The starting design is an 88-residue minibinder that lays one of its strands along a thioredoxin from Gammaproteobacteria, beside the active site.

Target sequence: MNVEEIRSEQHFSDVLASNNKVLIDFWAPWCGPCRVMSPVFEQVADEKSDNIKAIKINIDDMPALAQKYGIRSIPSLLLLKNRLVISEHLGAAPKNDVLTWLNEH

Starting design: MKIIDSKPLPVRLRNGRLIEKGRLVLSQDEKGRLFVELWNGNKPMLSLPVKIKDGKFILFNYSEEEKKKIGEAIKKKDWKELAKIRSQ

The two are predicted to dock like this:
């Protein structure tokens, strides 16, 4: 399993310090579409594990991170390079749609 | 989670993407919490959690004015107003 769940803001900071390319899934347990996206995100994380660090952030546990990154709906994927958000993907989608989006960035 | 009501309508997301076969879905969980979801055809896509009588708003980066508009739109089932909020 190549998806890491973020447990604290310090844990998140450490992941960003150690990885140039990070893909974040912002989610919550009550979110129906997030449950649809979860297996897709795992598949994407496995396929991109050599190049991209995949993490999940539960917005109920980490509200300050959701606020910092302007999250207004979930699931939301953010692609970060060198700590900067370079693109976002809104909502659940099939694996190939997510891979296509990642390949464009 | 159960569907309370739904309305087919196109929704444009804030990133510009048009969900032509969109459907706004009002859902309720076993705790009585209401959720507004956007579906793409028959598949759940996005969730905007909605304030229930306990006053909790789960998603962030909404002003108090925006939260009031969301609450009123849900009470009135104003699907076009709900689509605007999701498109932000």

Binder Met45 and Ser47 form backbone hydrogen bonds with target Ala92 and Ile74. Around this strand, binder Phe35, Pro49 and Ile58 meet target Trp30, while binder Asn61, Tyr62, Glu66 and Gln88 gather at target Arg72. On another flank, binder Leu13 and Asn15 rest against target Leu90, and binder Arg14 pairs with target Glu88.

All structures and outcomes here are computed predictions, with nothing measured in a lab. Each design is built on the running best and compared with it, and its changes are kept only if it ranks higher. Residues belong to the binder unless marked as the target's.

The first design puts histidine in place of Arg14 and proline in place of Ser47, and it ranks far lower than the start. Arg14 had a salt bridge with target Glu88, and Ser47 a backbone bond with target Ile74. Proline lacks an amide hydrogen and may disrupt the strand pairing, but no reliable pose emerges to show this.

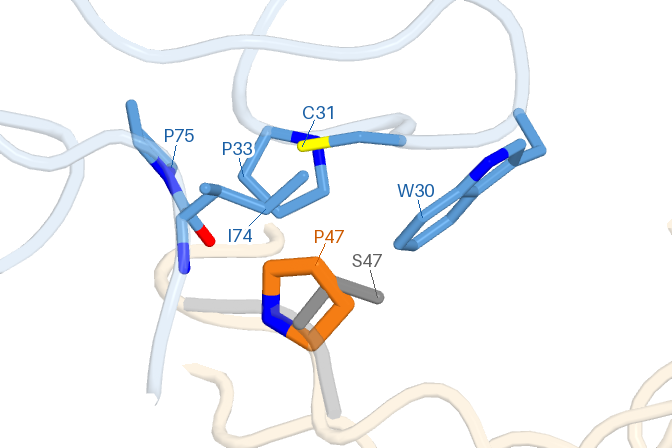
Proline in place of Ser47 near target Cys31, Pro33 and Ile74, with the old side chain gray, the new one orange and target residues blue. These views use one predicted model apiece and draw its polar contacts as dashes; a bond that most other predictions lack is treated as absent in the text.

With asparagine in place of Met45 and arginine in place of Tyr62, the predicted effect is negative. Met45 lay against target Gly91, and Tyr62 both touched and hydrogen-bonded to target Arg72. The new placement is uncertain, though two neighbouring arginines could repel each other.

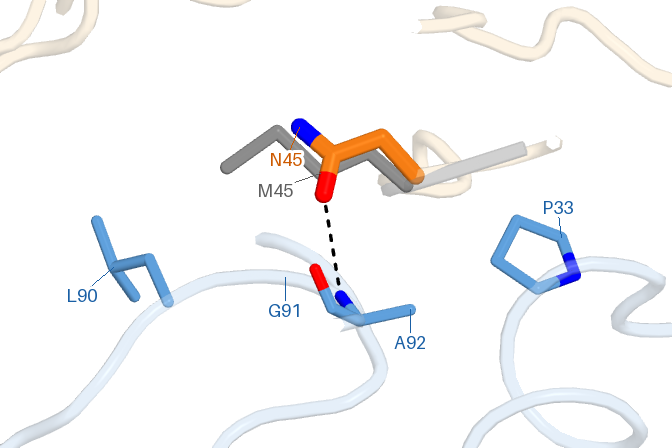
Asparagine in place of Met45, near target Gly91 and Ala92.

Leucine in place of Arg14, leucine in place of Ile58 and asparagine in place of Tyr62 together score below the start. The original residues met target Glu88, Trp30 and Arg72, respectively. Leucine cannot form the salt bridge to target Glu88, but without a dependable structure the cause stays open.

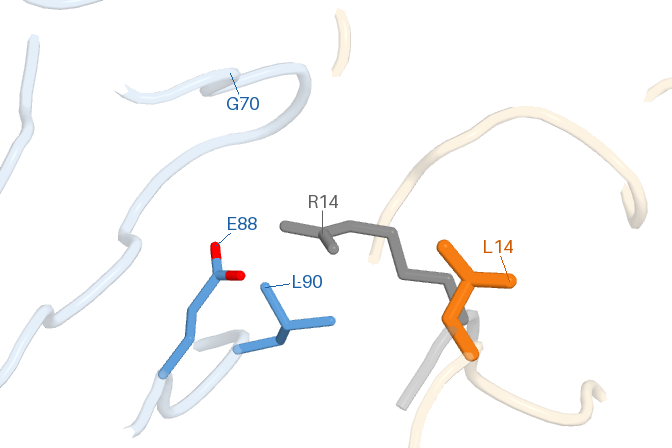
Leucine in place of Arg14, near target Gly70, Glu88 and Leu90.

A design with lysine in place of Leu48, alanine in place of Phe60 and asparagine in place of Gln88 is predicted to bind far worse. Its pose is unresolved. Alanine removes the ring that covered target Ile59, Pro63 and Ala66, while lysine brings positive charge near target Arg72, and either could be costly.

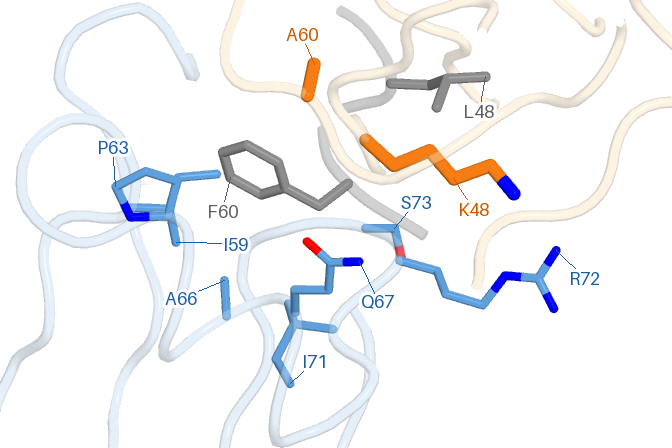
Alanine in place of Phe60 and lysine in place of Leu48, near target Ile59, Ala66 and Arg72.

Putting lysine in place of Arg14 and glutamate in place of Tyr62 ranks lower. The charges look suited to target Glu88 and Arg72, yet the binder finds no convincing position. Arginine's reach or tyrosine's ring may matter more than simple charge matching.

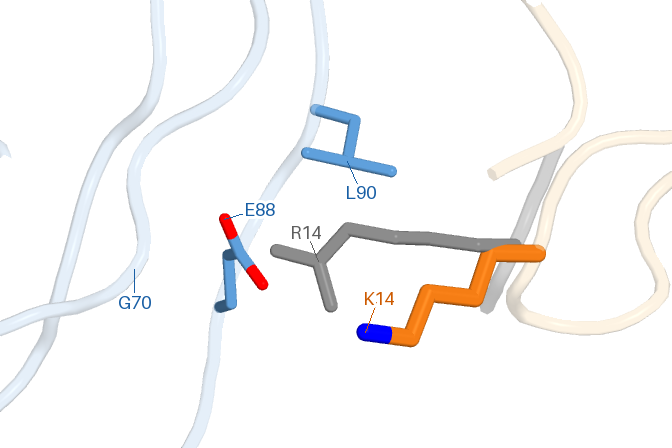
Lysine in place of Arg14, near target Gly70, Glu88 and Leu90.

For valine in place of Leu46 and phenylalanine in place of Asn61, the predicted effect is strongly negative. Leu46 sat on target Gly91, and Asn61 hydrogen-bonded to the backbone of target Ala66 and Ile71. A phenyl ring cannot make those bonds, a plausible cost, although the new contacts are too uncertain to read.

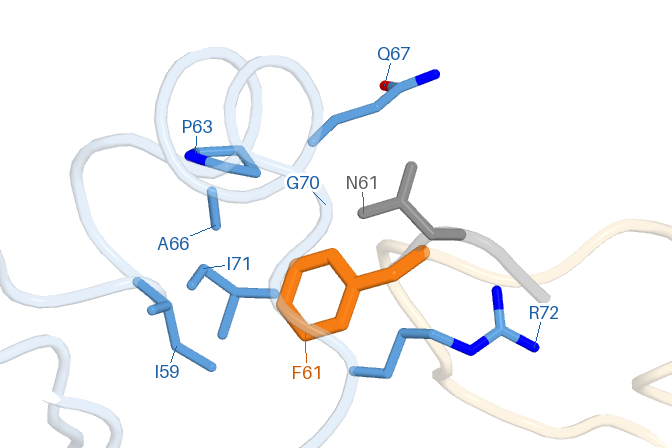
Phenylalanine in place of Asn61, near target Ala66, Gln67 and Ile71.

With glycine in place of Met45 and valine in place of Leu59, the design scores below the start. Leu59 had no stable contact, whereas Met45 covered target Gly91. Glycine removes that side chain and may loosen the strand, but there is no trustworthy pose to check.

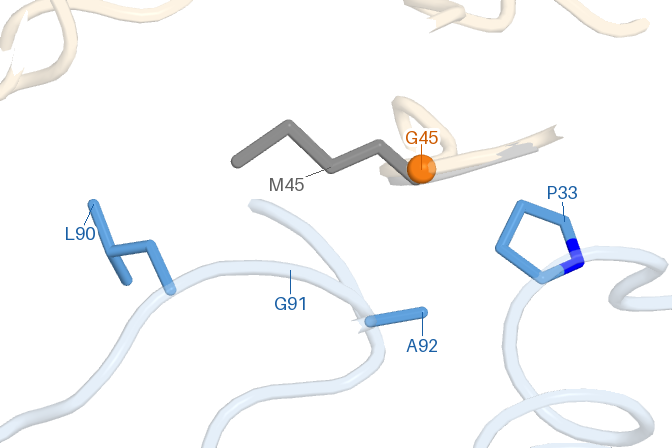
Glycine in place of Met45, near target Gly91 and Ala92.

A design with leucine in place of Pro49 and methionine in place of Phe60 ranks higher and becomes the running best. Leu49 keeps proline's contact with target Trp30. Met60 still touches target Ile59 but trades target Pro63 and Ala66 for Ser73 and Ile74, while binder Glu37 leaves target Pro33. Both changes preserve hydrophobic packing, and neither can be credited alone.

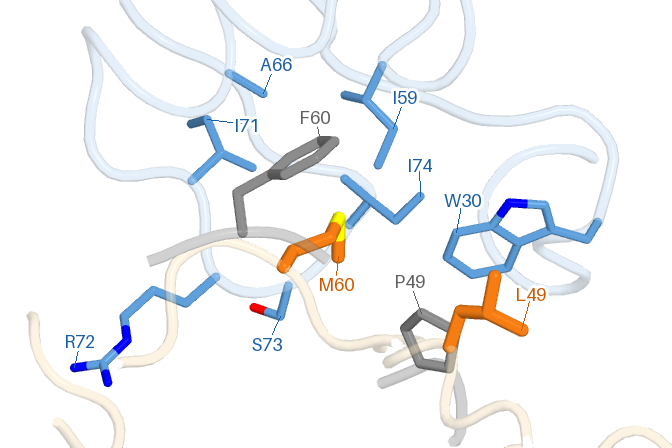
Methionine in place of Phe60 and leucine in place of Pro49, near target Trp30, Ile59 and Ile74.

Isoleucine in place of Pro44, tyrosine in place of Leu46 and glutamine in place of Tyr62 score far below the running best. The old residues met target Pro33, Gly91 and Arg72, respectively. Tyrosine may be too bulky for the middle of the paired strand, though the complex is too uncertain to confirm it.

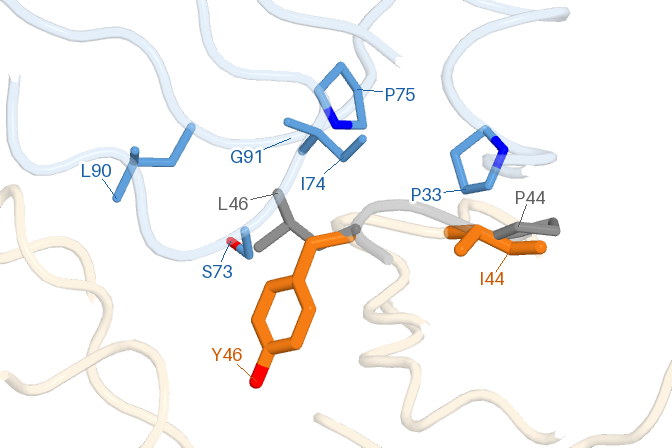
Tyrosine in place of Leu46 and isoleucine in place of Pro44, near target Pro33, Pro75 and Gly91.

With phenylalanine in place of Met60 and tyrosine in place of Arg86, the design is predicted to bind better, and both changes carry forward. The restored ring returns to target Ile59, Pro63 and Ala66. Tyr86 rests against target Ser73, which arginine only grazed. Either patch of packing could explain the gain.

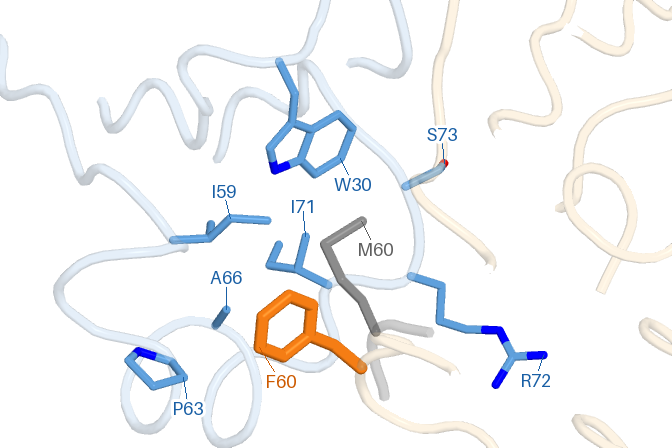
Phenylalanine in place of Met60, near target Ile59, Pro63 and Ala66.

For alanine in place of Leu49, glutamate in place of Ile58 and lysine in place of Gly71, the predicted effect is positive, and this becomes the running best. Where leucine touched target Trp30, Ala49 lies against target Arg72 and bonds to it backbone to backbone. Positions 58 and 71 have no lasting target contact before or after. Elsewhere, Lys51 reaches target Trp30, Glu37 regains target Pro33 and Tyr86 leaves target Ser73, while Arg14 trades packing against target Leu90 for a bond to the backbone of target Gly70. The small alanine may let the strand pairing extend, although its effect is not isolated.

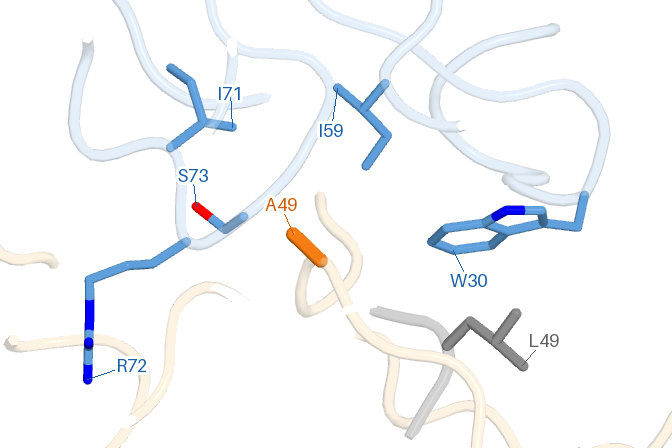
Alanine in place of Leu49, with the old binder laid onto the new pose, near target Trp30, Arg72 and Ser73.

A design with aspartate in place of Phe35 and glutamate in place of Asn61 ranks lower. Asp35 still touches target Trp30, but a carboxylate is probably a poorer partner for the indole than a ring. Glu61 rests on target Gly70 and Arg72 without asparagine's hydrogen bonds to target Ile71 and Arg72. Lys51 also loses a salt bridge with target Asp60, though Tyr86 returns to target Ser73.

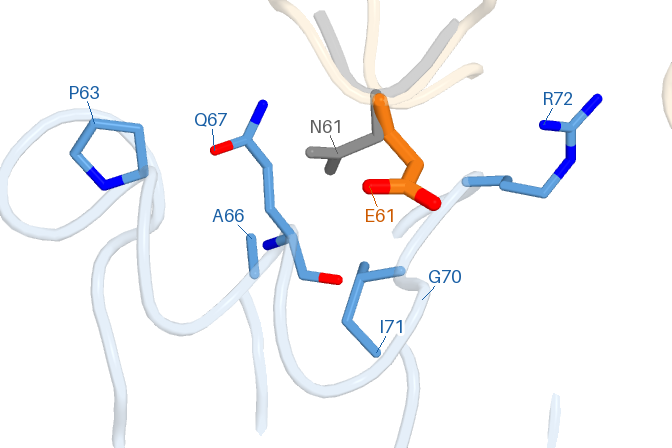
Glutamate in place of Asn61, near target Gly70, Ile71 and Arg72.

Tryptophan in place of Leu13 and phenylalanine in place of Arg17 give a design predicted to bind far worse. Trp13 stays on target Leu90, while Phe17 loses arginine's faint contact there. Asn15 comes off target Leu90, Met45 stops packing against target Gly91, and Arg14 loses its bond to target Gly70, suggesting that the large indole crowds this flank.

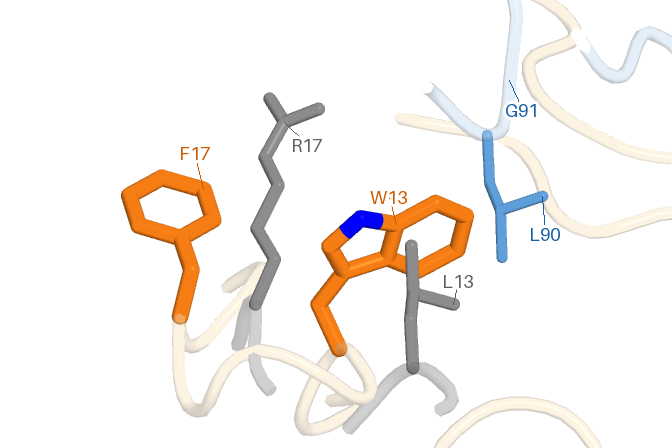
Tryptophan in place of Leu13 and phenylalanine in place of Arg17, near target Leu90 and Gly91.

With tyrosine in place of Leu13 and phenylalanine in place of Asn61, the design ranks far lower. Tyr13 holds target Leu90, but Asn15 again leaves it and Arg14 releases target Gly70. Phe61 spreads over target Ile59, Pro63, Ala66 and Gln67 without asparagine's hydrogen bonds, and Gln88 loses its bond to target Arg72. The added packing apparently cannot offset these losses.

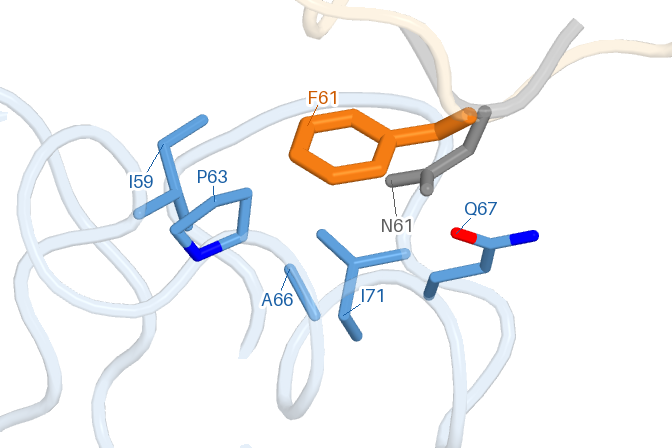
Phenylalanine in place of Asn61, near target Ile59, Pro63, Ala66 and Gln67.

Tyrosine in place of Arg17, histidine in place of Glu37 and leucine in place of Tyr62 score below the running best. Tyr17 loses a slight contact with target Leu90, His37 only brushes target Pro33, and Ser47 comes off that proline. Leu62 grazes target Arg72 and has no hydroxyl to bond to its backbone, a likely part of the cost.

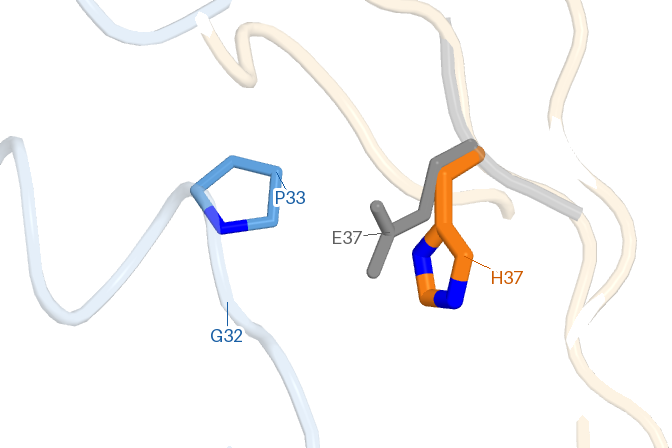
Histidine in place of Glu37, near target Gly32 and Pro33.

The predicted effect of aspartate in place of Leu13 and isoleucine in place of Phe35 is strongly negative. Asp13 and Asn15 both leave target Leu90, as might be expected when a charge faces a hydrophobic side chain. Ile35 keeps contact with target Trp30, but Lys51 loses it.

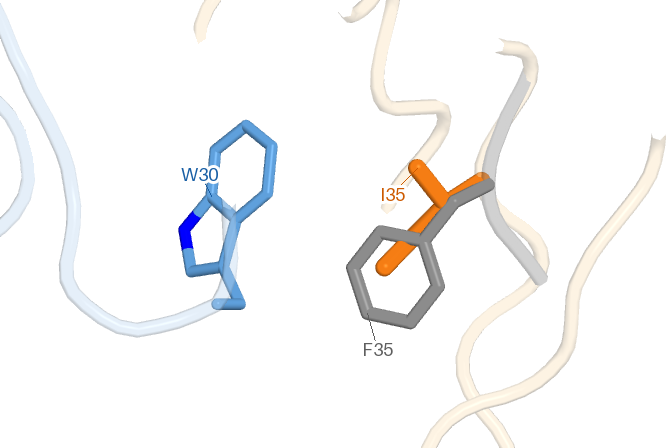
Isoleucine in place of Phe35, near target Trp30.

A design with glutamate in place of Leu13 and leucine in place of Arg17 scores far below the running best. Glu13 gives up target Leu90, and Leu17 merely skims target Asp97. Asn15 gains a bond to the backbone of target Leu90, but Arg14 loses target Gly70 and Glu88. Leu13 probably helps hold this loop in position.

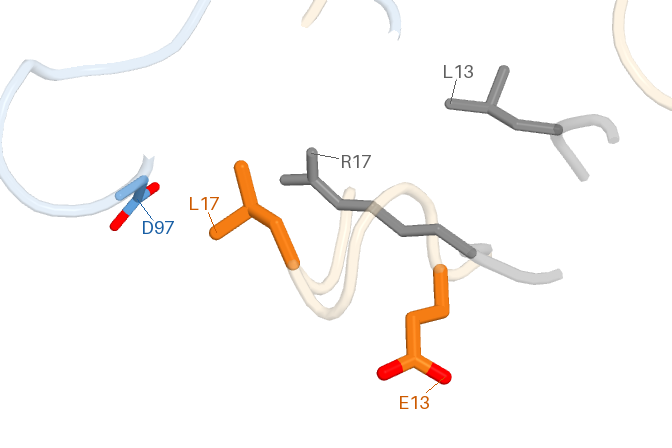
Leucine in place of Arg17 and glutamate in place of Leu13, with the old binder laid onto the new pose and target Asp97 drawn.

With isoleucine in place of Leu46 and tyrosine in place of Gln88, the design is predicted to bind far worse. In the running best, Leu46 touches target Ser73, Ile74, Pro75, Leu90 and Gly91. Isoleucine misses target Ile74 and Pro75, so branching next to the backbone may fit poorly here, in line with the valine design. Tyr88 keeps the backbone bond to target Arg72, but its bulk could also contribute, and Lys51 leaves target Trp30.

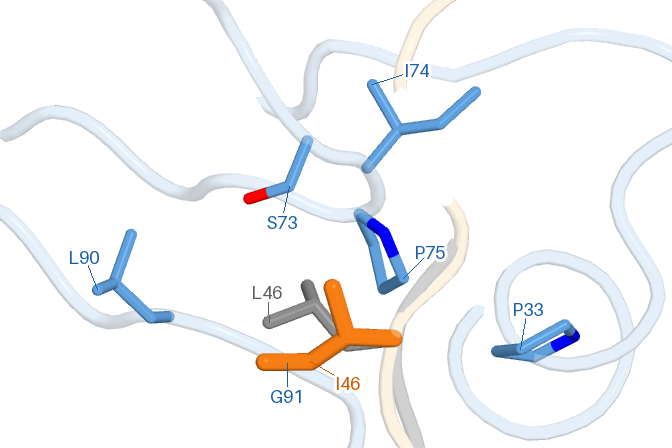
Isoleucine in place of Leu46, near target Ser73, Ile74, Pro75 and Leu90.

The overall best design has alanine in place of Pro49, glutamate in place of Ile58, lysine in place of Gly71 and tyrosine in place of Arg86. It ranks far higher than the start, and its interface is predicted with confidence.

Final design: MKIIDSKPLPVRLRNGRLIEKGRLVLSQDEKGRLFVELWNGNKPMLSLAVKIKDGKFELFNYSEEEKKKIKEAIKKKDWKELAKIYSQ

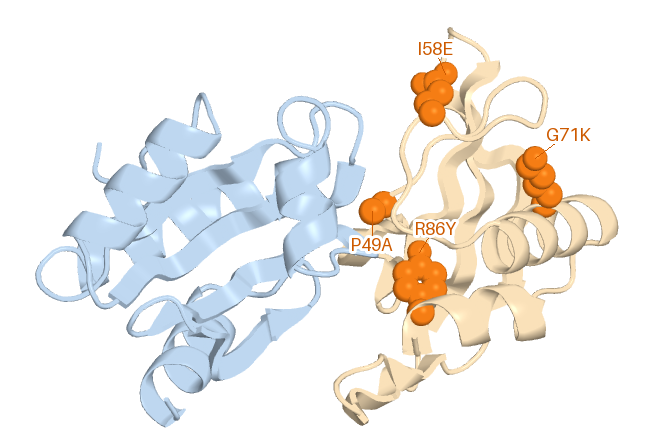
The whole final complex, with the target pale blue, the binder pale orange and the side chains that differ from the start as orange spheres.

Against this target, the predictions favor a strand whose backbone pairs with target Ala92, Ile74 and Arg72, here through Met45, Ser47 and a small Ala49. Leucine at 46 fills the surface around target Pro75. On one flank, they favor leucine at 13 against target Leu90 and arginine at 14 reaching target Glu88. On the other, Phe35 and Lys51 cover target Trp30, with the lysine also pairing with target Asp60. The loop around target Arg72 suits hydrogen-bonding side chains, asparagine at 61 and tyrosine at 62, with Glu66 supplying the opposite charge.

The predictions argue against acidic or aromatic residues at 13, valine, isoleucine or tyrosine at 46, glycine at 45, proline at 47, and giving up the hydrogen bonds at 61 and 62. Every design combines changes, so these preferences are inferences, firmest where several substitutions at one position point the same way.